# Shaping an antibody interface against Bacillus ComGF

The target was a ComGF family competence protein from Bacillus, possibly a single domain of it. Proteins of this family help bacteria take up DNA.

Target sequence: MVYMFIAGTAVSMFHLFLSPAVNEDDIRPEEWTITAEQMLKECKEAEDIKVKNNGRVLELKNSLGDAVRYEPYRTLIRKRVNSKGHMPMLQHVKRVKFRLEDHHVIFDVIGLNGKKYRAAFPIYHSG

The binder was an antibody Fv, made of heavy and light variable domains.

Starting design: VH: EVQLVESGAEVKKPGSSVKVSCMASGGTFSKDAFSWVRQAPGQGLEWMGGIDLILGTINYAQKFQGRVTITADASTSTVYMELSSLRSEDTAVYYCARESFDYDDDSEFYYKMVWGQGTTVTVSS VL: QSALTQPASLSGSPGQSITISCSGSSSGIGRVYPDSWYQQHPGKAPKLIIYDDKPASSGVSDRLSGSKSGTTASLTISGLQAEDEADYYCSSLTGNNVYVFGGGTKLTVL

Co-folded model of the target and the binder:
Amino acid sequence: MVYMFIAGTAVSMFHLFLSPAVNEDDIRPEEWTITAEQMLKECKEAEDIKVKNNGRVLELKNSLGDAVRYEPYRTLIRKRVNSKGHMPMLQHVKRVKFRLEDHHVIFDVIGLNGKKYRAAFPIYHSG
Amino acid sequence: EVQLVESGAEVKKPGSSVKVSCMASGGTFSKDAFSWVRQAPGQGLEWMGGIDLILGTINYAQKFQGRVTITADASTSTVYMELSSLRSEDTAVYYCARESFDYDDDSEFYYKMVWGQGTTVTVSS
Amino acid sequence: QSALTQPASLSGSPGQSITISCSGSSSGIGRVYPDSWYQQHPGKAPKLIIYDDKPASSGVSDRLSGSKSGTTASLTISGLQAEDEADYYCSSLTGNNVYVFGGGTKLTVL
């Protein structure tokens, strides 16, 4: 890339560009926030909520009658609707665990870098 | 019943290329990921690369970067692996593997992995 | 050097329990977490036996179990039988959808 355009400093620019400053194993804070906020909204509006597959799958029935699932796929969490499609929601995931506790869905994630993330979604529909 | 059938054994000379095919049957081809794994005689398993047809991505192990090319043909449900600039050290059995995730029946066996029978590639003068 | 470390060989007597370890290495930025185990008999393709610390299919003997702690995974085989004599590999899917295999463990049943 930049290496060949600045001959006198090409090595420096090449090393700066190729420097491993990017941690590809990190969950991006923006992705976490967007995913958690979307799950929160869907849990608030859901007509039914189930946790399946030993906590790996969150299944919601929305007001349109659609079955919405969040499930792990390789190193990501994907969203599917009516058992179709593939919408990647959160990348760099090693483990996921959903739990139903009283009036909340608990969403636990371990990232590829070992960092732990947790969110809790109030369940208004069951009330 | 998902099955993978690989192409037949190959004998190649150093410096040439080999292209191994892996024909998939059963399931939905475009919803799975495929890997190529090789095993030299008396040695362990070595992942070469893979293609994820859902994500539309191809990844290669660093060791093979520049020598391996993985492609897919959806019309024939076939994945290919081509290894160029062959050396005697490339003599191995080459496996394809297909993985899929099935959570829909709430089965405890949600992850499926199916292997081809292996293709022996011999590189000799 | 594999990012997953296994003993090269282990042996046990019929009826014994044996545990094969698999340790992921730290790279400073990320960690390698073993998530699966494969069994390979001579002349055969590998077979996935453990995924996410659970049997991968109903065809996997209930004598085989997996566990993990941190970046270390273990495969335990109880009540060793002759058919357990095979090569065993741990594996991990790392970032950017790159797989890593351990070096393999040759299990001998004496």
């Amino acid at each position: 890339m930049v290496y060949m355009f600045i001959a006198g400093t090409a090595v420096s620019m090449f090393h700066l560009f190729l420097s491993p400053a990017v941690n590809e194993d990190d969950i991006r804070p923006e992705e976490w926030t967007i995913t958690a906020e979307q799950m929160l909204k869907e849990c608030k509006e859901a007509e039914d909520i189930k946790v399946k597959n030993n906590g790996r799958v969150l299944e919601l029935k929305n007001s349109l009658g659609d079955a919405v699932r969040y499930e792990p796929y390789r190193t990501l969490i994907r969203k599917r609707v009516n058992s179709k499609g593939h919408m990647p929601m959160l990348q760099h995931v090693k483990r996921v665990k959903f739990r139903l506790e009283d009036h909340h869905v608990i969403f636990d994630v371990i990232g590829l870098n070992g960092k732990k993330y947790r969110a809790a979604f109030p369940i208004y529909h069951s009330g | 019943e998902v099955q993978l059938v690989e192409s037949g054994a190959e004998v190649k000379k150093p410096g040439s290329s080999v292209k191994v095919s892996c024909m998939a049957s059963g399931g939905t081809f475009s919803k799975d990921a495929f890997s190529w794994v090789r095993q030299a005689p008396g040695q362990g398993l070595e992942w070469m690369g893979g293609i994820d047809l859902i994500l539309g991505t191809i990844n290669y192990a660093q060791k093979f970067q520049g020598r391996v090319t993985i492609t897919a043909d959806a019309s024939t449900s076939t994945v290919y692996m081509e290894l160029s600039s062959l050396r005697s050290e490339d003599t191995a059995v080459y496996y394809c593997a297909r993985e899929s995730f099935d959570y829909d029946d709430d089965s405890e066996f949600y992850y499926k992995m199916v292997w081809g029978q292996g293709t022996t590639v011999t590189v000799s003068s | 050097q594999s990012a997953l470390t296994q003993p090269a060989s282990l042996s046990g007597s019929p009826g014994q329990s044996i545990t094969i370890s698999c340790s992921g290495s730290s790279s400073g930025i990320g960690r390698v977490y073993p998530d699966s185990w494969y069994q390979q008999h001579p002349g055969k393709a590998p077979k996935l036996i453990i995924y996410d610390d659970k049997p991968a299919s109903s065809g996997v003997s209930d004598r085989l179990s997996g566990s993990k702690s941190g970046t270390t995974a273990s495969l335990t085989i109880s009540g060793l039988q002759a058919e357990d004599e095979a090569d065993y590999y741990c594996s991990s899917l790392t970032g950017n959808n790159v797989y890593v295999f351990g070096g393999g463990t040759k299990l001998t049943v004496l």

The site lay mainly on strands and neighboring loops. It included many basic residues, among them Arg56, Arg69, Arg74, Arg80, Lys94 and Arg95, along with the rings of Tyr73 and His86. Binder residues carry the prefix H: or L:, while target residues have none, and numbering runs sequentially along each chain.

All structures and effects described here are model predictions, untested by experiment. Each variant was built on the current lead, the best design up to that point, and compared with it.

## CDR-H3 and CDR-L3 around Asn53, Arg56 and Arg74

H:Ser107Thr/L:Asn96Asp was a much poorer predicted binder than the starting design. H:Ser107 had hydrogen-bonded to Asn53 through its backbone, and L:Asn96 had grazed Glu24. The variant could not be placed reliably on the target, so its contacts are unknown. A branched threonine might have disturbed the loop, or the aspartate might have repelled Glu24.

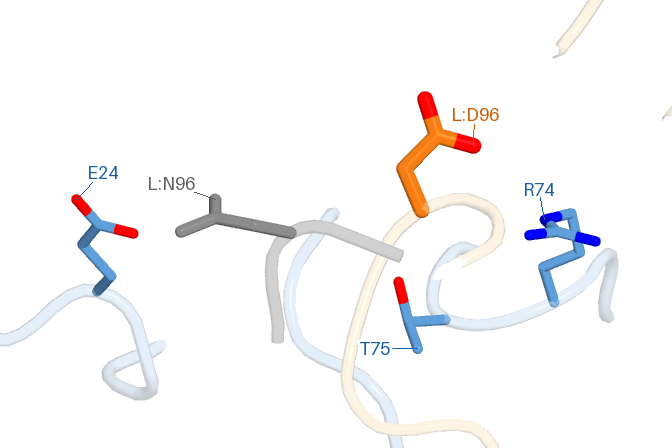
L:Asn96Asp is overlaid on the earlier pose with Glu24, Arg74 and Thr75, with the old side chain gray, the new one orange and target residues blue. In every panel, a dashed line is a polar contact in that particular model; the discussion ignores those that don't recur across predictions.

H:Tyr110Lys/L:Asn96Thr also underperformed badly in silico and yielded no trustworthy pose. H:Tyr110 had rested against Arg56 and hydrogen-bonded to it. Lysine would bring a positive charge beside that arginine, a plausible source of trouble, although the threonine near Glu24 could also have contributed.

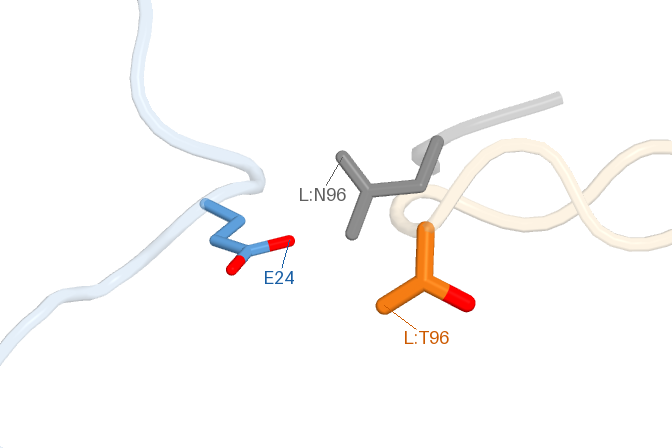
L:Asn96Thr is overlaid on the earlier pose beside Glu24.

With H:Phe101Tyr/H:Tyr110Asp, predicted affinity rose sharply, and this variant became the current lead. H:Tyr101 kept the phenylalanine's packing against Tyr73 and Arg74 and added a hydrogen bond to the Arg74 backbone, which its hydroxyl made possible. H:Asp110 exchanged the tyrosine's contacts for a salt bridge with Arg56. Meanwhile, L:Asp52 lost its bridge to that arginine, and H:Leu55 lost contact with Leu76. Both replacements made chemical sense, but their shares of the gain could not be separated.

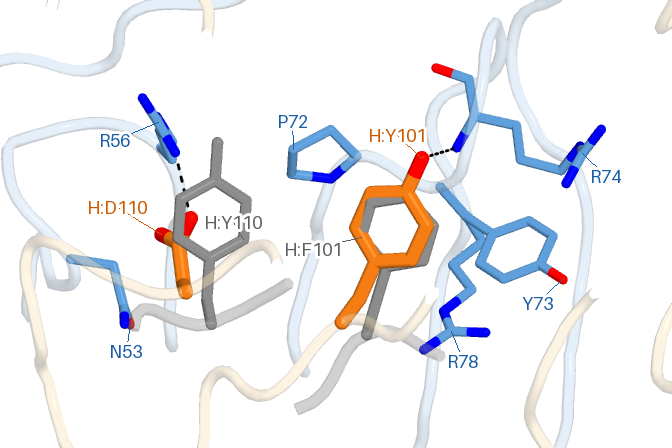
H:Phe101Tyr/H:Tyr110Asp is shown with Asn53, Arg56, Pro72, Tyr73, Arg74 and Arg78.

L:Leu93Phe was predicted to bind far worse. Leucine and phenylalanine both lay against Arg74 and Thr75, so the contacts did not explain the drop. The larger, rigid ring may simply have fitted less comfortably.

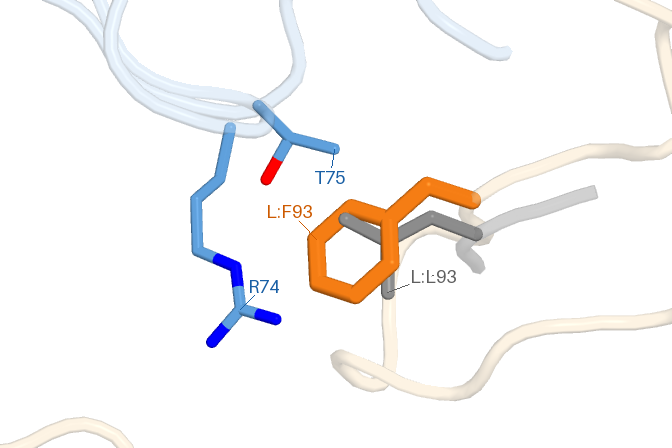
L:Leu93Phe is shown against Arg74 and Thr75.

Predicted affinity fell steeply with H:Glu99Val/H:Ser107Arg, which had no dependable pose. Valine could not reproduce the salt bridge from H:Glu99 to Arg74, and arginine put a long, positive side chain where serine had met Asn53. Either could have been costly on such a basic surface.

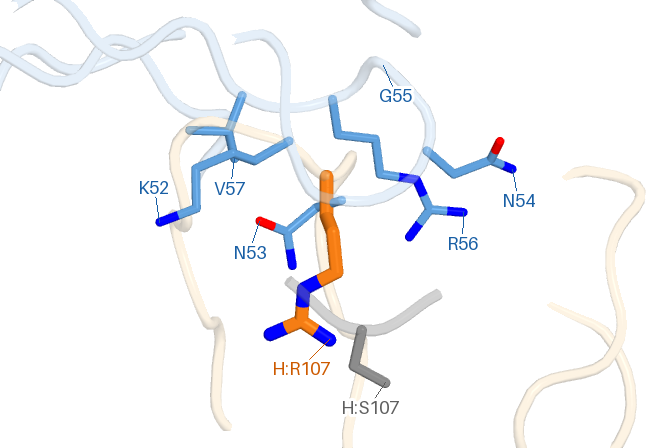
H:Ser107Arg is overlaid on the earlier pose with the target stretch from Lys52 to Val57.

## Contacts at Lys52, Lys94 and Tyr73

H:Asp106Ser/L:Ser92Ala was a poorer predicted binder. H:Asp106 had leaned on Lys52 and hydrogen-bonded to the Asn53 backbone, while L:Ser92 had hydrogen-bonded to Lys94. Neither new residue held a lasting contact, and L:Asp35 stopped packing against Lys94. The smaller side chains seemed to loosen the interface in both places.

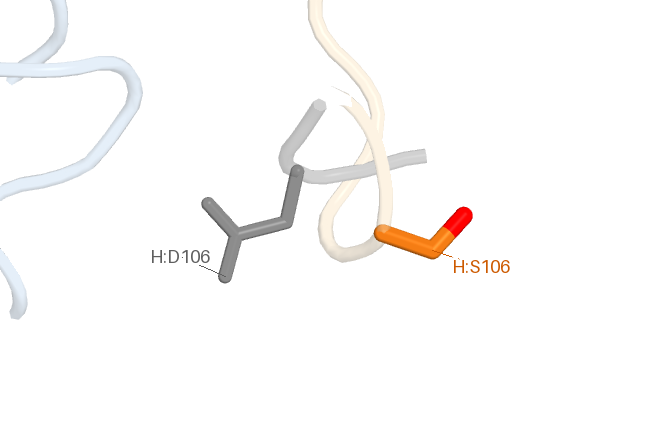
H:Asp106Ser is shown with the old binder overlaid on the new pose and no target residue near enough to draw.

H:Ile54Val/L:Asp53Ala left predicted affinity essentially unchanged and was not carried forward. Valine preserved the isoleucine's packing on Tyr73 and His86, suggesting that a slightly smaller hydrophobic group sufficed. Neither residue at L:53 engaged the target consistently. Elsewhere, H:Asp104 gained a hydrogen bond to Ser83.

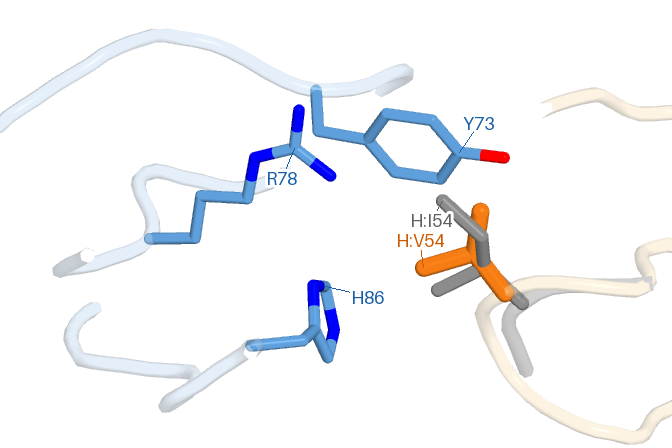
H:Ile54Val is shown with Tyr73, Arg78 and His86.

## The patch around Pro72 and the Lys94 edge

H:Tyr103Asp underperformed the current lead in silico. The tyrosine had spread across Asn53, Val57, Glu71 and Pro72 and hydrogen-bonded to the Pro72 backbone. Aspartate gave this up for a salt bridge with Arg80. H:Asp110 came to rest on Asn53, but H:Asp104 lost its bridge to Arg69, H:Asp106 its bond to Asn53 and H:Leu55 its contact with His86. A new charge pair apparently could not replace a well-seated ring.

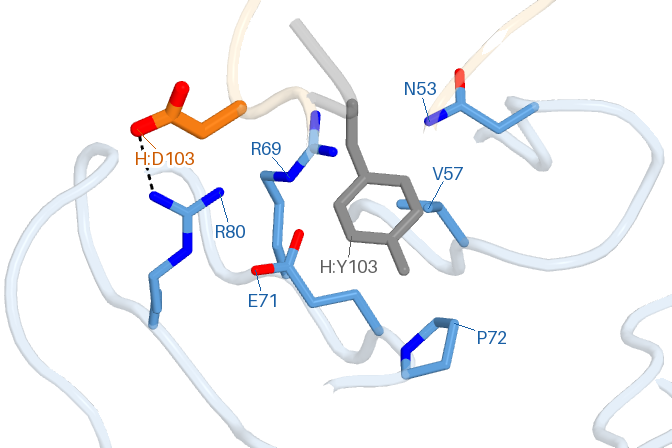
H:Tyr103Asp is shown with Asn53, Val57, Arg69, Glu71, Pro72 and Arg80.

L:Ser92Trp was predicted to bind about as well as the current lead, which stayed in place. Tryptophan only brushed Lys94, giving up the serine's hydrogen bond, and L:Tyr33 lost contact with Gly114. However, L:Asp52 regained its bridge to Arg56, and the H:Asp105 backbone bonded to Asn53. The serine's bond thus looked dispensable here, which hinted that H:Asp106Ser had been the costlier partner of L:Ser92Ala.

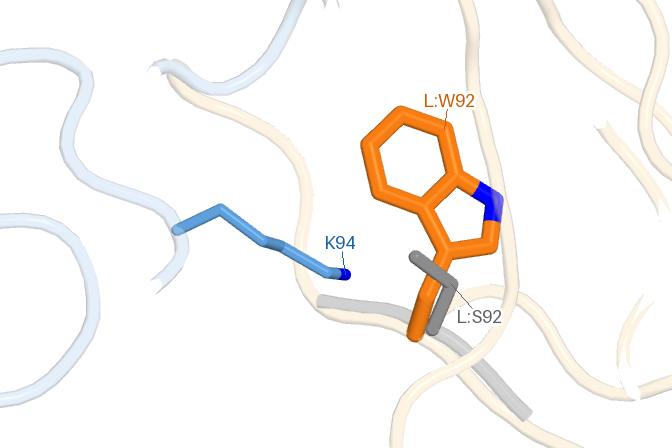
L:Ser92Trp is shown beside Lys94.

H:Asp52Leu/H:Tyr103Gln was predicted to bind much worse. Leucine packed on Tyr73 and Arg74 but lacked the aspartate's hydrogen bond to the former and salt bridge to the latter. H:Leu55 also came away from Tyr73. H:Gln103 still bonded to the Pro72 backbone, and its own backbone bonded to Arg69, but its packing shrank to Val57 and Glu71 as H:Asp110 settled against Asn53. The lost charge pair and the lost ring probably both mattered.

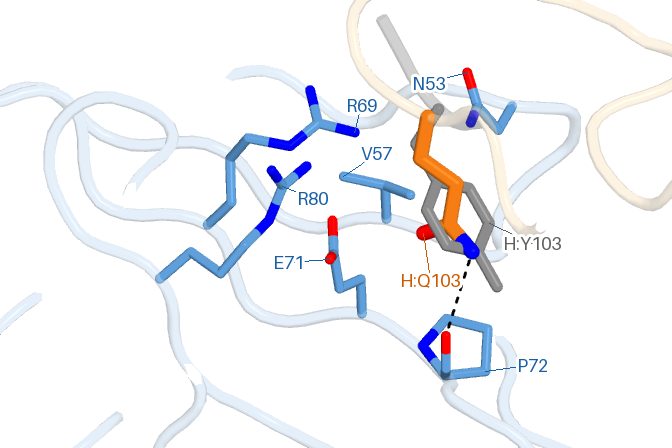
H:Tyr103Gln is shown with Asn53, Val57, Arg69, Glu71, Pro72 and Arg80.

## CDR-H3 at Arg74 and Asn53

H:Glu99Tyr/H:Ser107His fell far behind in silico, with no reliable placement on the target. It removed the acid that paired with Arg74 and enlarged the serine beside Asn53. Threonine, arginine and histidine at H:107 had each accompanied a lost pose, perhaps because this spot needed a small residue. Each came with another replacement, however, so the cause remained uncertain.

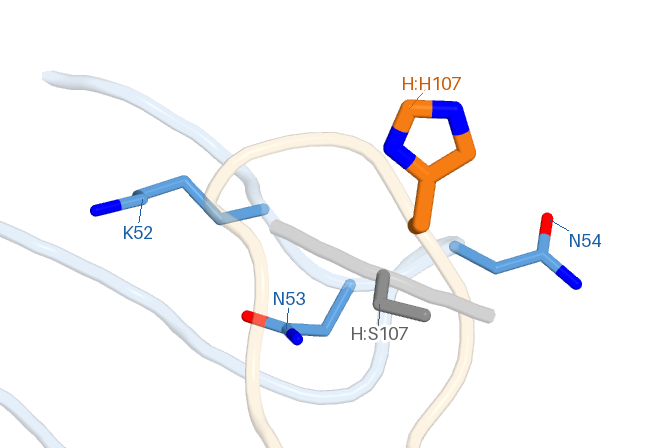
H:Ser107His is overlaid on the earlier pose with Lys52, Asn53 and Asn54.

## The rim of the site and CDR-L1

H:Lys31Thr/L:Arg31Ile lowered predicted affinity. Threonine removed a positive charge near Arg80 and barely reached Tyr73. Isoleucine traded the arginine's faint contact with Asp25 for an equally faint one with Leu112. H:Asp110 gained packing on Asn53, while H:Asp106 lost its hydrogen bond there. Relieving repulsion might have been expected to help, and these contacts offered no clear explanation.

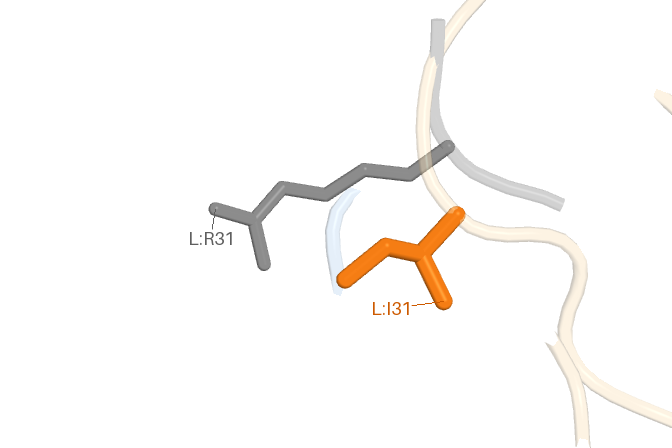
L:Arg31Ile is shown with no target residue near enough to draw.

H:Asp102Asn/L:Arg31Asn was a better predicted binder and became the current lead. H:Asn102 just skimmed Asn53, as the aspartate had, and L:Asn31 added light contacts with Leu112 and Asn113 to the one with Asp25. The clearer changes lay nearby, where H:Asp104 hydrogen-bonded to Ser83 and the H:Asp105 backbone to Asn53. Neutralizing H:102 may have helped the acidic loop settle, though each bond had appeared before without a net gain, and neither replacement was tried alone.

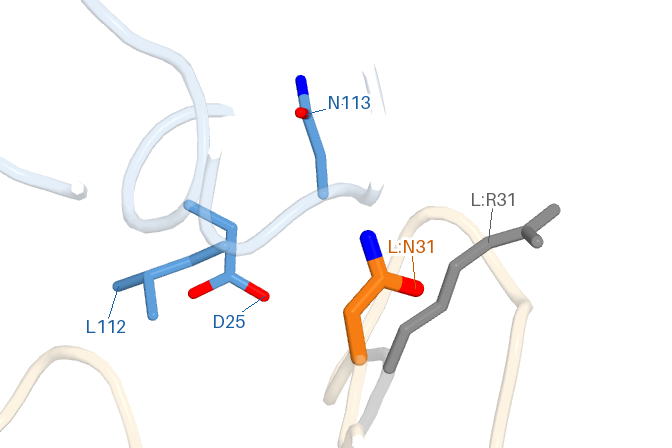
L:Arg31Asn is shown with Asp25, Leu112 and Asn113.

L:Tyr33Leu outperformed that design in silico and took over as the current lead. Leucine retained the backbone hydrogen bond to Lys94 and the packing against it, but shed the tyrosine's contacts with Leu112, Asn113 and Gly114. L:Asn96 also lost a hydrogen bond to Glu24. Contacts alone did not account for the gain, though a smaller side chain may have sat more easily beside this target loop.

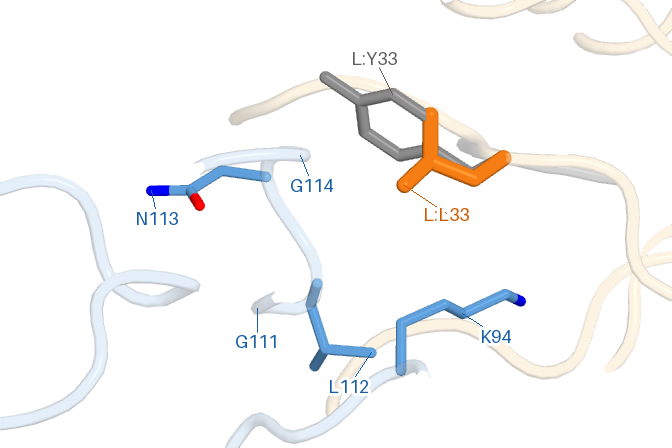
L:Tyr33Leu is shown with Lys94, Gly111, Leu112, Asn113 and Gly114.

## What this target wants from a binder

The best design overall carried H:Phe101Tyr/H:Asp102Asn/H:Tyr110Asp/L:Arg31Asn/L:Tyr33Leu. It was predicted to bind far better than the starting design, with a confidently modelled interface.

Final design: VH: EVQLVESGAEVKKPGSSVKVSCMASGGTFSKDAFSWVRQAPGQGLEWMGGIDLILGTINYAQKFQGRVTITADASTSTVYMELSSLRSEDTAVYYCARESYNYDDDSEFDYKMVWGQGTTVTVSS VL: QSALTQPASLSGSPGQSITISCSGSSSGIGNVLPDSWYQQHPGKAPKLIIYDDKPASSGVSDRLSGSKSGTTASLTISGLQAEDEADYYCSSLTGNNVYVFGGGTKLTVL

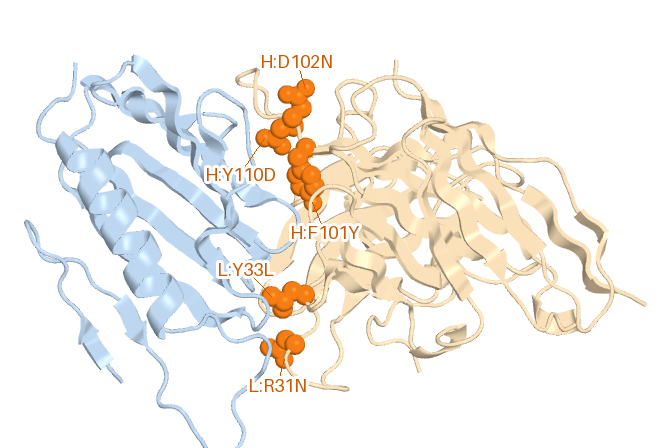
The final complex is shown with the target in pale blue, the binder in pale orange and side chains that differ from the start as orange spheres.

The predictions favored acids facing the target's basic residues: H:Asp52 and H:Glu99 at Arg74, H:Asp110 at Arg56 and H:Asp106 beside Lys52. H:Asp104 at Arg69, L:Asp35 at Lys94 and L:Asp52 at Arg95 completed this pattern, though they were never varied.

Between the charges, the models preferred tyrosines that combined packing with hydrogen bonds to the target backbone, H:Tyr101 at Arg74 and H:Tyr103 at Pro72. Aliphatic side chains suited the rest, with isoleucine or valine at H:54 beside H:Leu55 on Tyr73 and His86, and leucines at L:33 and L:93. Neutral asparagines at H:102 and L:31 were favored as a pair.

The clearest things to avoid, according to single replacements, were aspartate at H:103 and phenylalanine at L:93. Paired replacements also argued, less directly, against enlarging H:Ser107, placing a positive charge opposite Arg56 or removing the acids around Arg74.